# Redesigning a minibinder against an acyl carrier protein

Target, an acyl carrier protein from Actinomycetes: MSSTEEIIAEVRQVVAQHAHLARDAGSLAESDSLYAAGMTSHASVNVMLGVEDAFDLEFPEQMLTKETFESLESIAAAVRTLEEQQ

Starting binder: NNDNDLRNEIIDLLLEIIDAPSEDDDRVEDLIEKLVKVMKSLKGDARFIKRILYFLDPSPEIIELVEKELEKAEKKDDKKDKKKKKKKKKK

Here is the predicted structure of the unmutated complex.
Amino acid sequence: MSSTEEIIAEVRQVVAQHAHLARDAGSLAESDSLYAAGMTSHASVNVMLGVEDAFDLEFPEQMLTKETFESLESIAAAVRTLEEQQ
Amino acid sequence: NNDNDLRNEIIDLLLEIIDAPSEDDDRVEDLIEKLVKVMKSLKGDARFIKRILYFLDPSPEIIELVEKELEKAEKKDDKKDKKKKKKKKKK
């Protein structure tokens, strides 16, 4: 069971690797919109898949939404919810 | 690595299908044919494609079209050629 801070740190690494933002992922606030920062629809799929790999989980279909992948904070909340159900 | 390249190609193809003009049936058919070929390279990963399709949330018409074509490709690949070759193979 990971803390919210540990989850966000790992999500930030996935975003750094896959979101292809023009700015450094370390400079993102947790609530910053990843799409506003330049994450494309293509990149968002790779972020989603990368998060599943990093946390060894599979998002249920109701979480596969743009809202879930809007920010570091929203992704981490979804991961935390799934980890609490395990 | 090869699986990442195939996954990215699937994503690009799905986005092209979603963005294609509705009157360009030949373009959409060509894109779906390519999508099916990539799916077969990943060993029939239709569930993977469907999850990405749902995440991208296109129109119901696009969802139904892609699902229908993936189902046809799975049935065709999985059963007819192997069963019929086995049945025709006599001692």

All structures and binding effects described here are computed predictions, not laboratory measurements.

## 1. R51->L, L56->V

The parent, meaning the best design so far, is initially the starting binder. Its R51, on helix 3, forms salt bridges with target E52 and E58, hydrogen-bonds to the F59 backbone and packs against L64. Binder L56 touches target V45.

R51->L with L56->V sends predicted binding far below the parent's. No reliable complex emerges. Leucine cannot supply arginine's charge or hydrogen bonds, a likely cause, though valine may contribute.

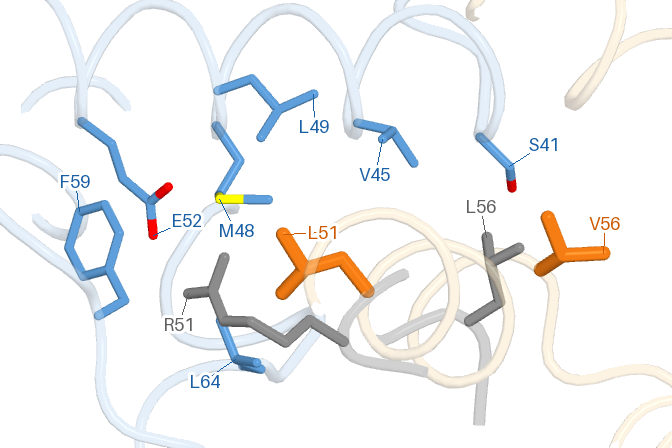
R51->L and L56->V near target V45, E52 and F59, with old side chains gray, new ones orange and target residues blue. Dashes in these pictures mark polar contacts in a single prediction; the text follows the consensus of the predictions, so the two can differ.

## 2. N8->Q, I18->T, F55->L

On helix 1, binder N8 hydrogen-bonds to target H42 and N46, while I18 makes no lasting contact. On helix 3, F55 nestles among target S44, V45, M48, L64, T65 and F69.

This mutant's affinity is estimated to be lower than the parent's. Q8 and T18 do not engage the target, and L55 loses target L64 and T65. Leucine may underfill this largely hydrophobic patch.

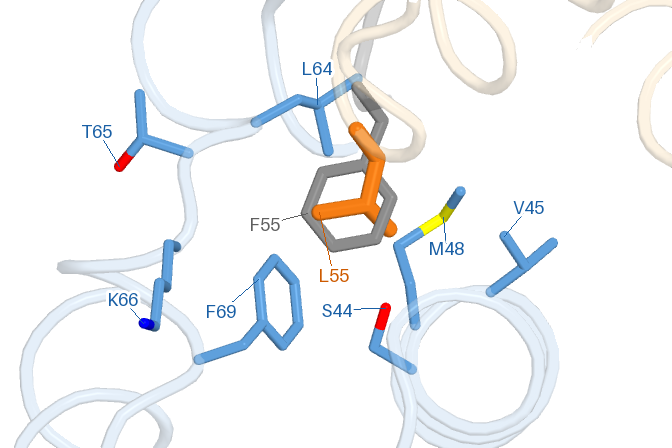
F55->L beside target M48, L64, T65 and F69.

## 3. I11->T, R51->Q, F55->L

Binder I11, on helix 1, rests against target H42 and V45, R51 pairs with the target's glutamates, and F55 covers the hydrophobic patch.

Carrying these substitutions, the binder is predicted to bind much worse than the parent. T11 trades target H42 for L49, Q51 forms no salt bridges, and L55 touches only V45, K66 and F69. Charge pairing and packing probably suffer together.

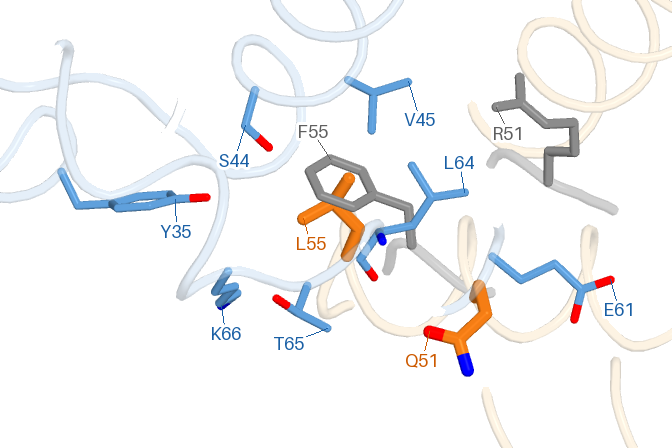
F55->L and R51->Q near target V45, E61, L64 and K66.

## 4. R7->H, L56->F

Binder R7 has no stable partner, and L56 lies against target V45.

Next to the parent, this mutant is expected to bind worse. H7 stays unengaged. F56 adds target S41, but binder F55 loses target M48, so the extra bulk may unseat its neighbor.

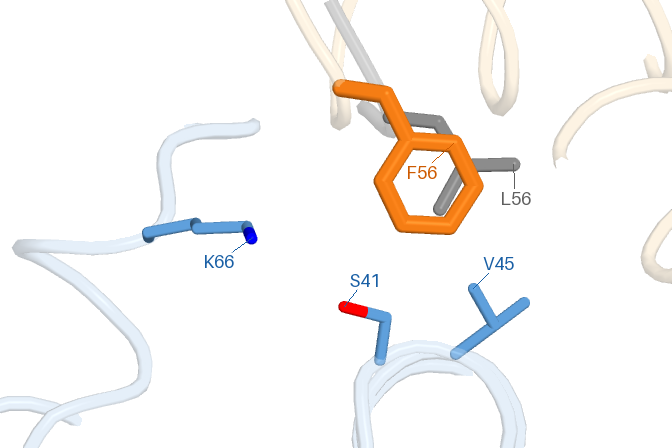
L56->F beside target S41 and V45.

## 5. I11->E, I52->F

Binder I11 and I52 both touch target V45, from helices 1 and 3 respectively.

I11->E with I52->F is likely very detrimental to predicted binding relative to the parent. The complex cannot be modelled with confidence. A charge beside this valine, a crowding ring, or both could be responsible.

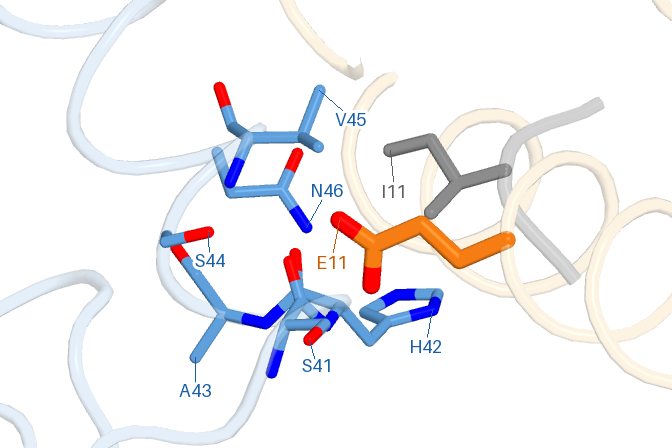
I11->E, laid onto the parent's pose, near target H42, V45 and N46.

## 6. N8->Q, I11->R, F55->M

Binder N8 and I11 both meet target H42, while F55 fills the patch around target F69.

These substitutions put computed binding far below the parent's. Q8 loses its contacts, R11 leaves target H42 for N46 and L49, and M55 gives up T65. A long, charged residue at position 11 may disturb how helix 1 sits.

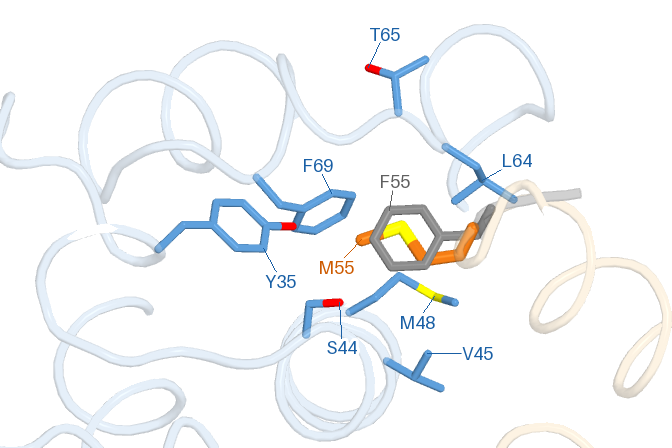
F55->M among target V45, M48, L64 and F69.

## 7. N8->K, R51->F, I52->L

Binder N8 bonds to target H42 and N46, R51 to target E52 and E58, and I52 packs against target V45.

The mutant's affinity is estimated to be much lower than the parent's, and its placement is uncertain. Putting a nonpolar ring between acidic residues is a plausible cause, though it is not tested alone.

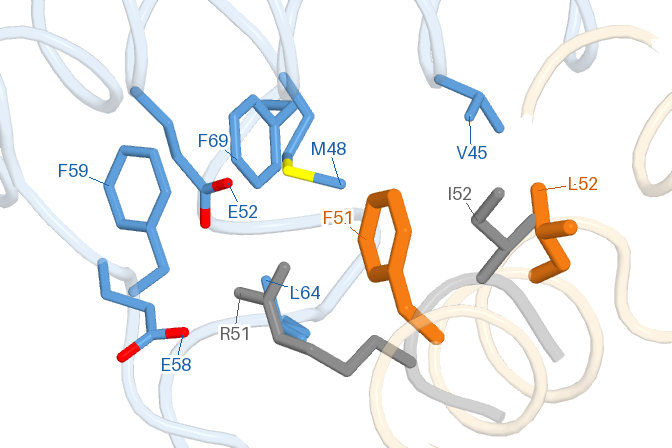
R51->F and I52->L near target V45, E52 and E58.

## 8. N8->Q, F48->Y, K87->A

Binder N8 hydrogen-bonds to target H42 and N46, and F48, on helix 3, leans on target L49. Binder K87, on helix 4, has no lasting contact.

Carrying these substitutions, the binder is predicted to bind better than the parent, and it becomes the new parent. Q8 keeps the hydrogen bonds, unlike in mutants 2 and 6, Y48 still meets target L49, and A87 remains unengaged. The amide and aromatic ring are conserved, but the contacts do not reveal which substitution helps.

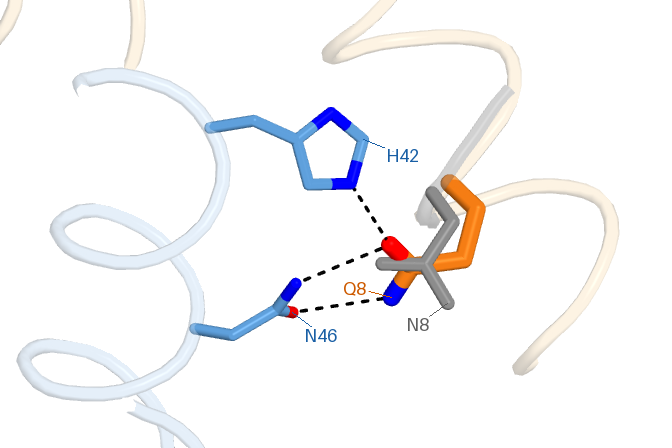
N8->Q beside target H42 and N46.

## 9. N1->S, K83->R

Neither binder N1, in the terminal loop, nor K83, on helix 4, holds a contact with the target.

Next to the parent, this mutant is expected to bind better, so both substitutions are carried forward into a new parent. S1 and R83 make no stable contacts either, leaving the gain unexplained.

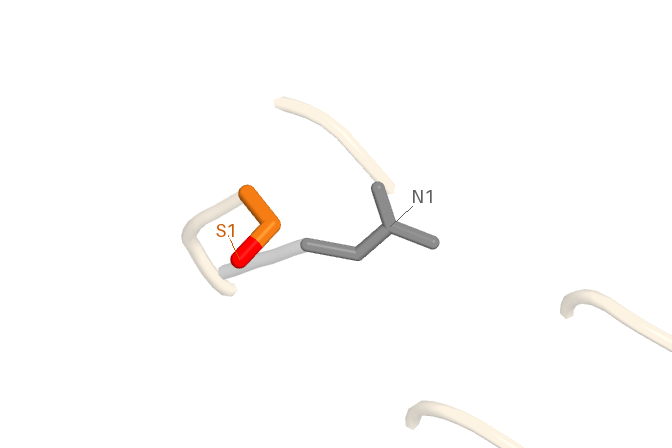
N1->S, with no target residue close enough to draw.

## 10. D12->N, L15->A, F55->L

On helix 1, binder D12 hydrogen-bonds to target H42 and L15 packs against it. F55 sits in the hydrophobic patch.

The combination is likely very detrimental to modelled binding relative to the parent. N12 keeps its bond, but A15 and binder Q8 lose target H42, and L55 loses S44 and L64. Both helices appear to loosen their hold.

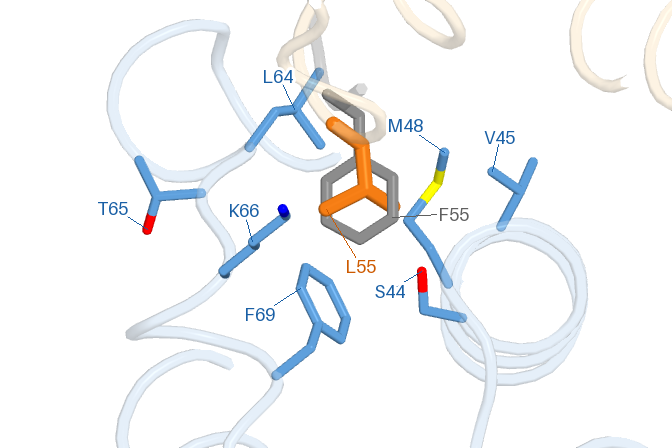
F55->L near target S44, M48, L64 and F69.

## 11. F55->L, K86->A

Binder F55 spans the patch from target S44 to L64, whereas K86, on helix 4, has no regular partner.

F55->L with K86->A lowers predicted binding from the parent's level. L55 again loses target S44 and L64, although binder L56 picks up target S41. Since A86 makes no contact, the missing ring is the likelier cause.

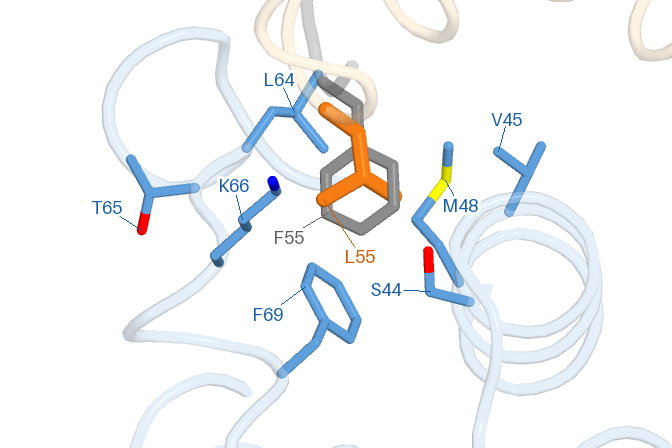
F55->L with target S44, V45, L64 and F69.

## 12. Y48->L, R51->H, I52->M

Binder Y48 touches target L49, R51 bridges target E52 and E58, and I52 meets target V45.

This mutant's affinity is estimated to be far below the parent's, with no dependable docked structure. Histidine, shorter and mostly uncharged, probably replaces arginine poorly, but its neighbors change too.

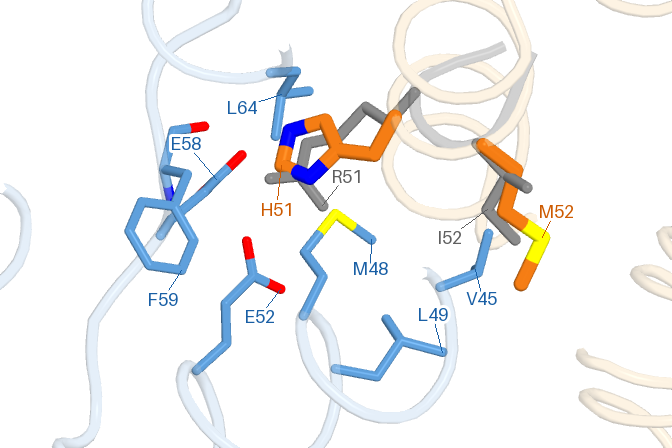
R51->H and I52->M near target V45, E52 and E58.

## 13. L15->I, R51->Q, Y54->V

Binder L15 lies against target H42, R51 pairs with target E52 and E58, and Y54, on helix 3, rests on target E61.

Carrying these substitutions, the binder is predicted to bind worse than the parent. I15 adds target S41 and V54 adds L64, while binder Y48 loses target L49. Q51 hydrogen-bonds to target E52 and the F59 backbone, which may partly offset the lost salt bridges.

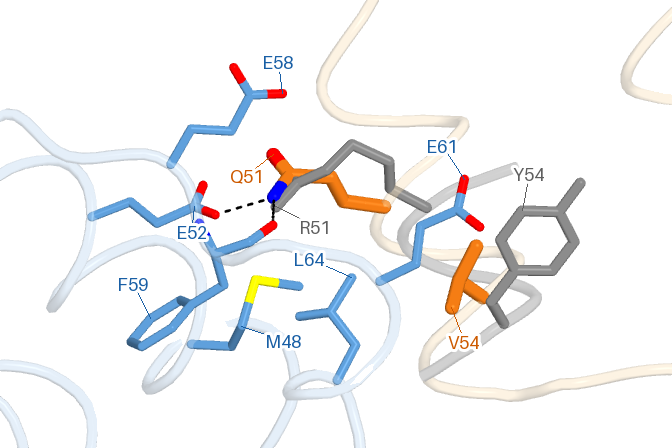
R51->Q and Y54->V near target E52, F59, E61 and L64.

## 14. Q8->L, F55->I

Binder Q8 hydrogen-bonds to target H42 and N46, and F55 reaches across the hydrophobic patch.

Next to the parent, this mutant is expected to bind much worse. The binder shifts: L8 meets target L49, and I55 retains only L64 and T65. Binder I11 and D12 lose target H42, and R7 replaces R47 in pairing with target E58. Removing both the amide and the ring probably allows this slide.

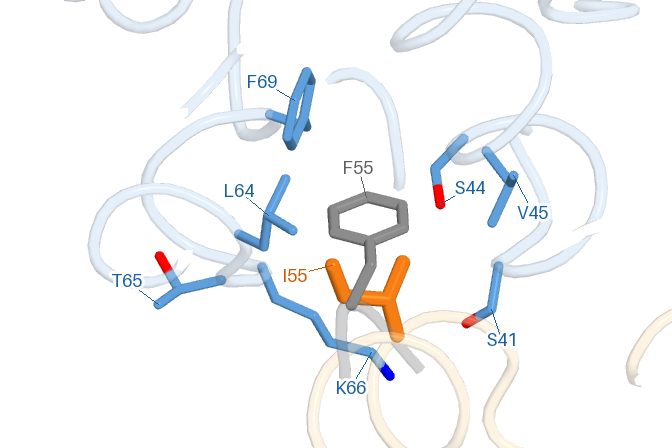
F55->I near target V45, L64 and T65.

## 15. L15->V, F55->L

Binder L15 packs against target H42, and F55 against the patch that includes target S44.

L15->V with F55->L is likely very detrimental to predicted binding relative to the parent. V15 still touches target H42, and L55 loses only S44. The drop exceeds that of mutant 11, hinting that valine fits less snugly, though the contacts explain little.

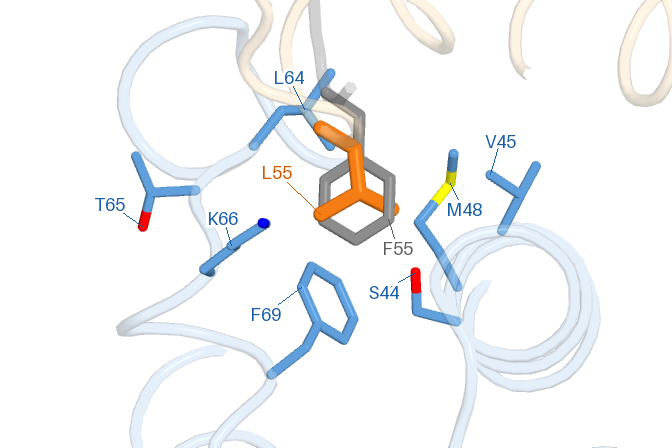
F55->L among target S44, M48, L64 and F69.

## 16. Y48->W, I52->M, F55->Q

Binder Y48, I52 and F55 cover target L49, V45 and the patch around F69, respectively.

These substitutions bring computed binding below the parent's. W48 disengages, M52 moves to target M48 and L49, and Q55 hydrogen-bonds to S44 but loses L64 and T65. Helix 1 also sheds contacts with target H42 and N46. The new polar bond apparently cannot repay these losses.

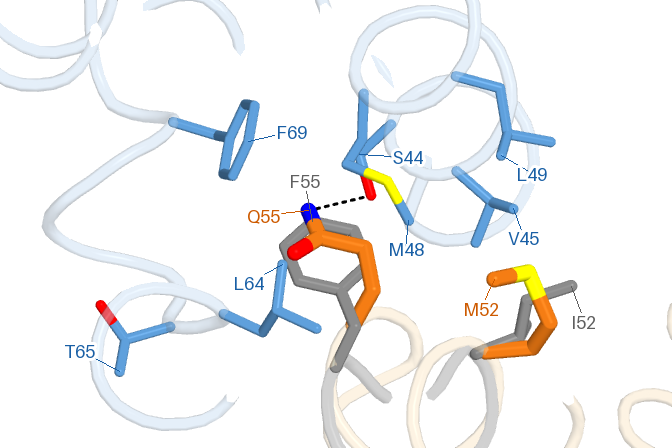
F55->Q and I52->M near target S44, M48 and L49.

## 17. Y54->R, F55->V, L56->H

Binder Y54 rests on target E61, while F55 and L56 both touch target V45.

The mutant's affinity is estimated to be much lower than the parent's, and no convincing binding mode appears. Shrinking position 55 while making its neighbors more polar probably removes too much hydrophobic surface.

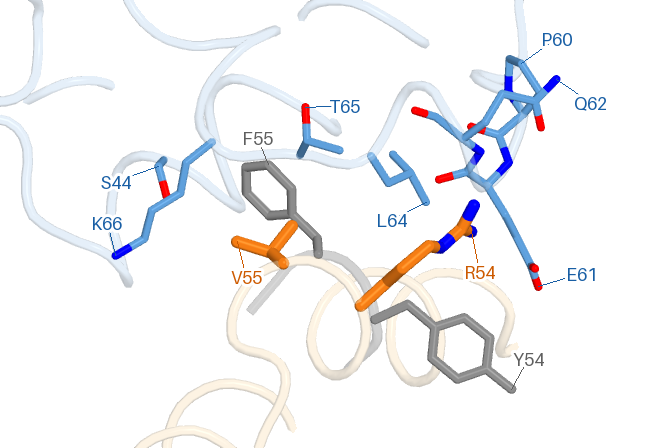
F55->V and Y54->R, laid onto the parent's pose, near target E61, L64 and T65.

## 18. D25->S, A46->P

Binder D25, on helix 2, and A46, on helix 3, have no persistent target contacts.

Carrying D25->S and A46->P, the binder is predicted to bind about as well as the parent, which is retained. Neither new residue engages the target. Binder R7 gains packing with target L49 and a salt bridge to D53, without evident benefit.

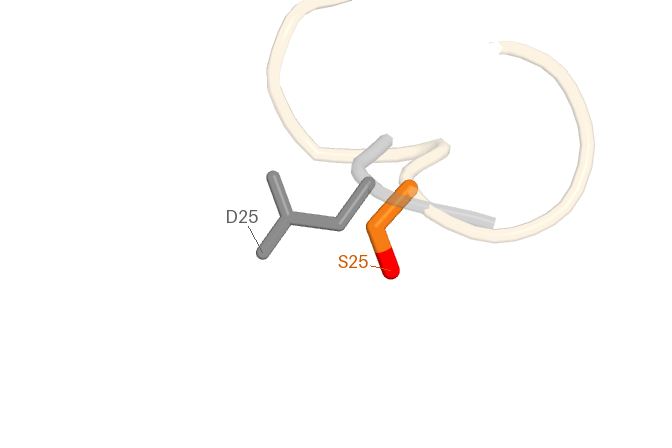
D25->S, with no target residue near enough to show.

## 19. Y54->K, F55->L

Binder Y54 packs against target E61, and F55 occupies the adjoining patch.

Next to the parent, this mutant is expected to bind far worse. K54 touches target E61 and L64 but forms no salt bridge, and L55 loses S44 and L64. Comparison with mutant 11 suggests that losing the tyrosine adds to the cost.

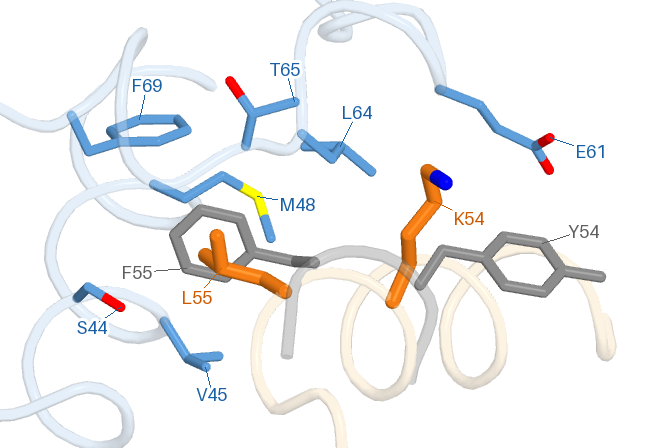
F55->L and Y54->K near target S44, E61 and L64.

## What the target wants from a binder

The best design is mutant 9, which carries N1->S, N8->Q, F48->Y, K83->R and K87->A. It has a confidently modelled interface and is predicted to bind better than the starting binder.

Final binder: SNDNDLRQEIIDLLLEIIDAPSEDDDRVEDLIEKLVKVMKSLKGDARYIKRILYFLDPSPEIIELVEKELEKAEKKDDKKDKRKKKAKKKK

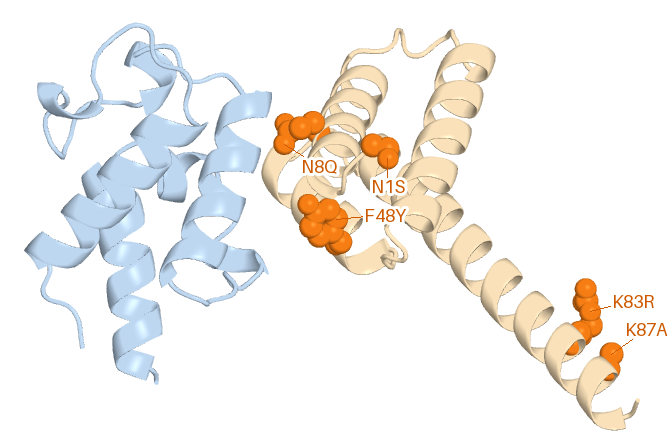
The final complex, with the target pale blue, the binder pale orange and side chains that differ from the start as orange spheres.

On binder helix 3, the predictions favor phenylalanine at 55 for the target's hydrophobic patch and arginine at 51 for target E52, E58 and the F59 backbone. Every mutant replacing either fares worse, although always with other substitutions present. Around them, the favored design has R47 pairing with target E58, aromatic Y48 and Y54 against target L49 and E61, and aliphatic I52 and L56 against target V45.

On helix 1, the predictions favor surrounding target H42 with an amide at 8, which also reaches N46, a hydrogen-bonding aspartate at 12, and hydrophobic I11 and L15.

They argue against smaller or polar residues at 55, loss of charge at 51, polar or charged residues at 11, shorter side chains at 15, and bulky rings at 52 or 56. The predicted gains come with conservative changes at the interface and substitutions away from it, whose individual contributions remain unresolved.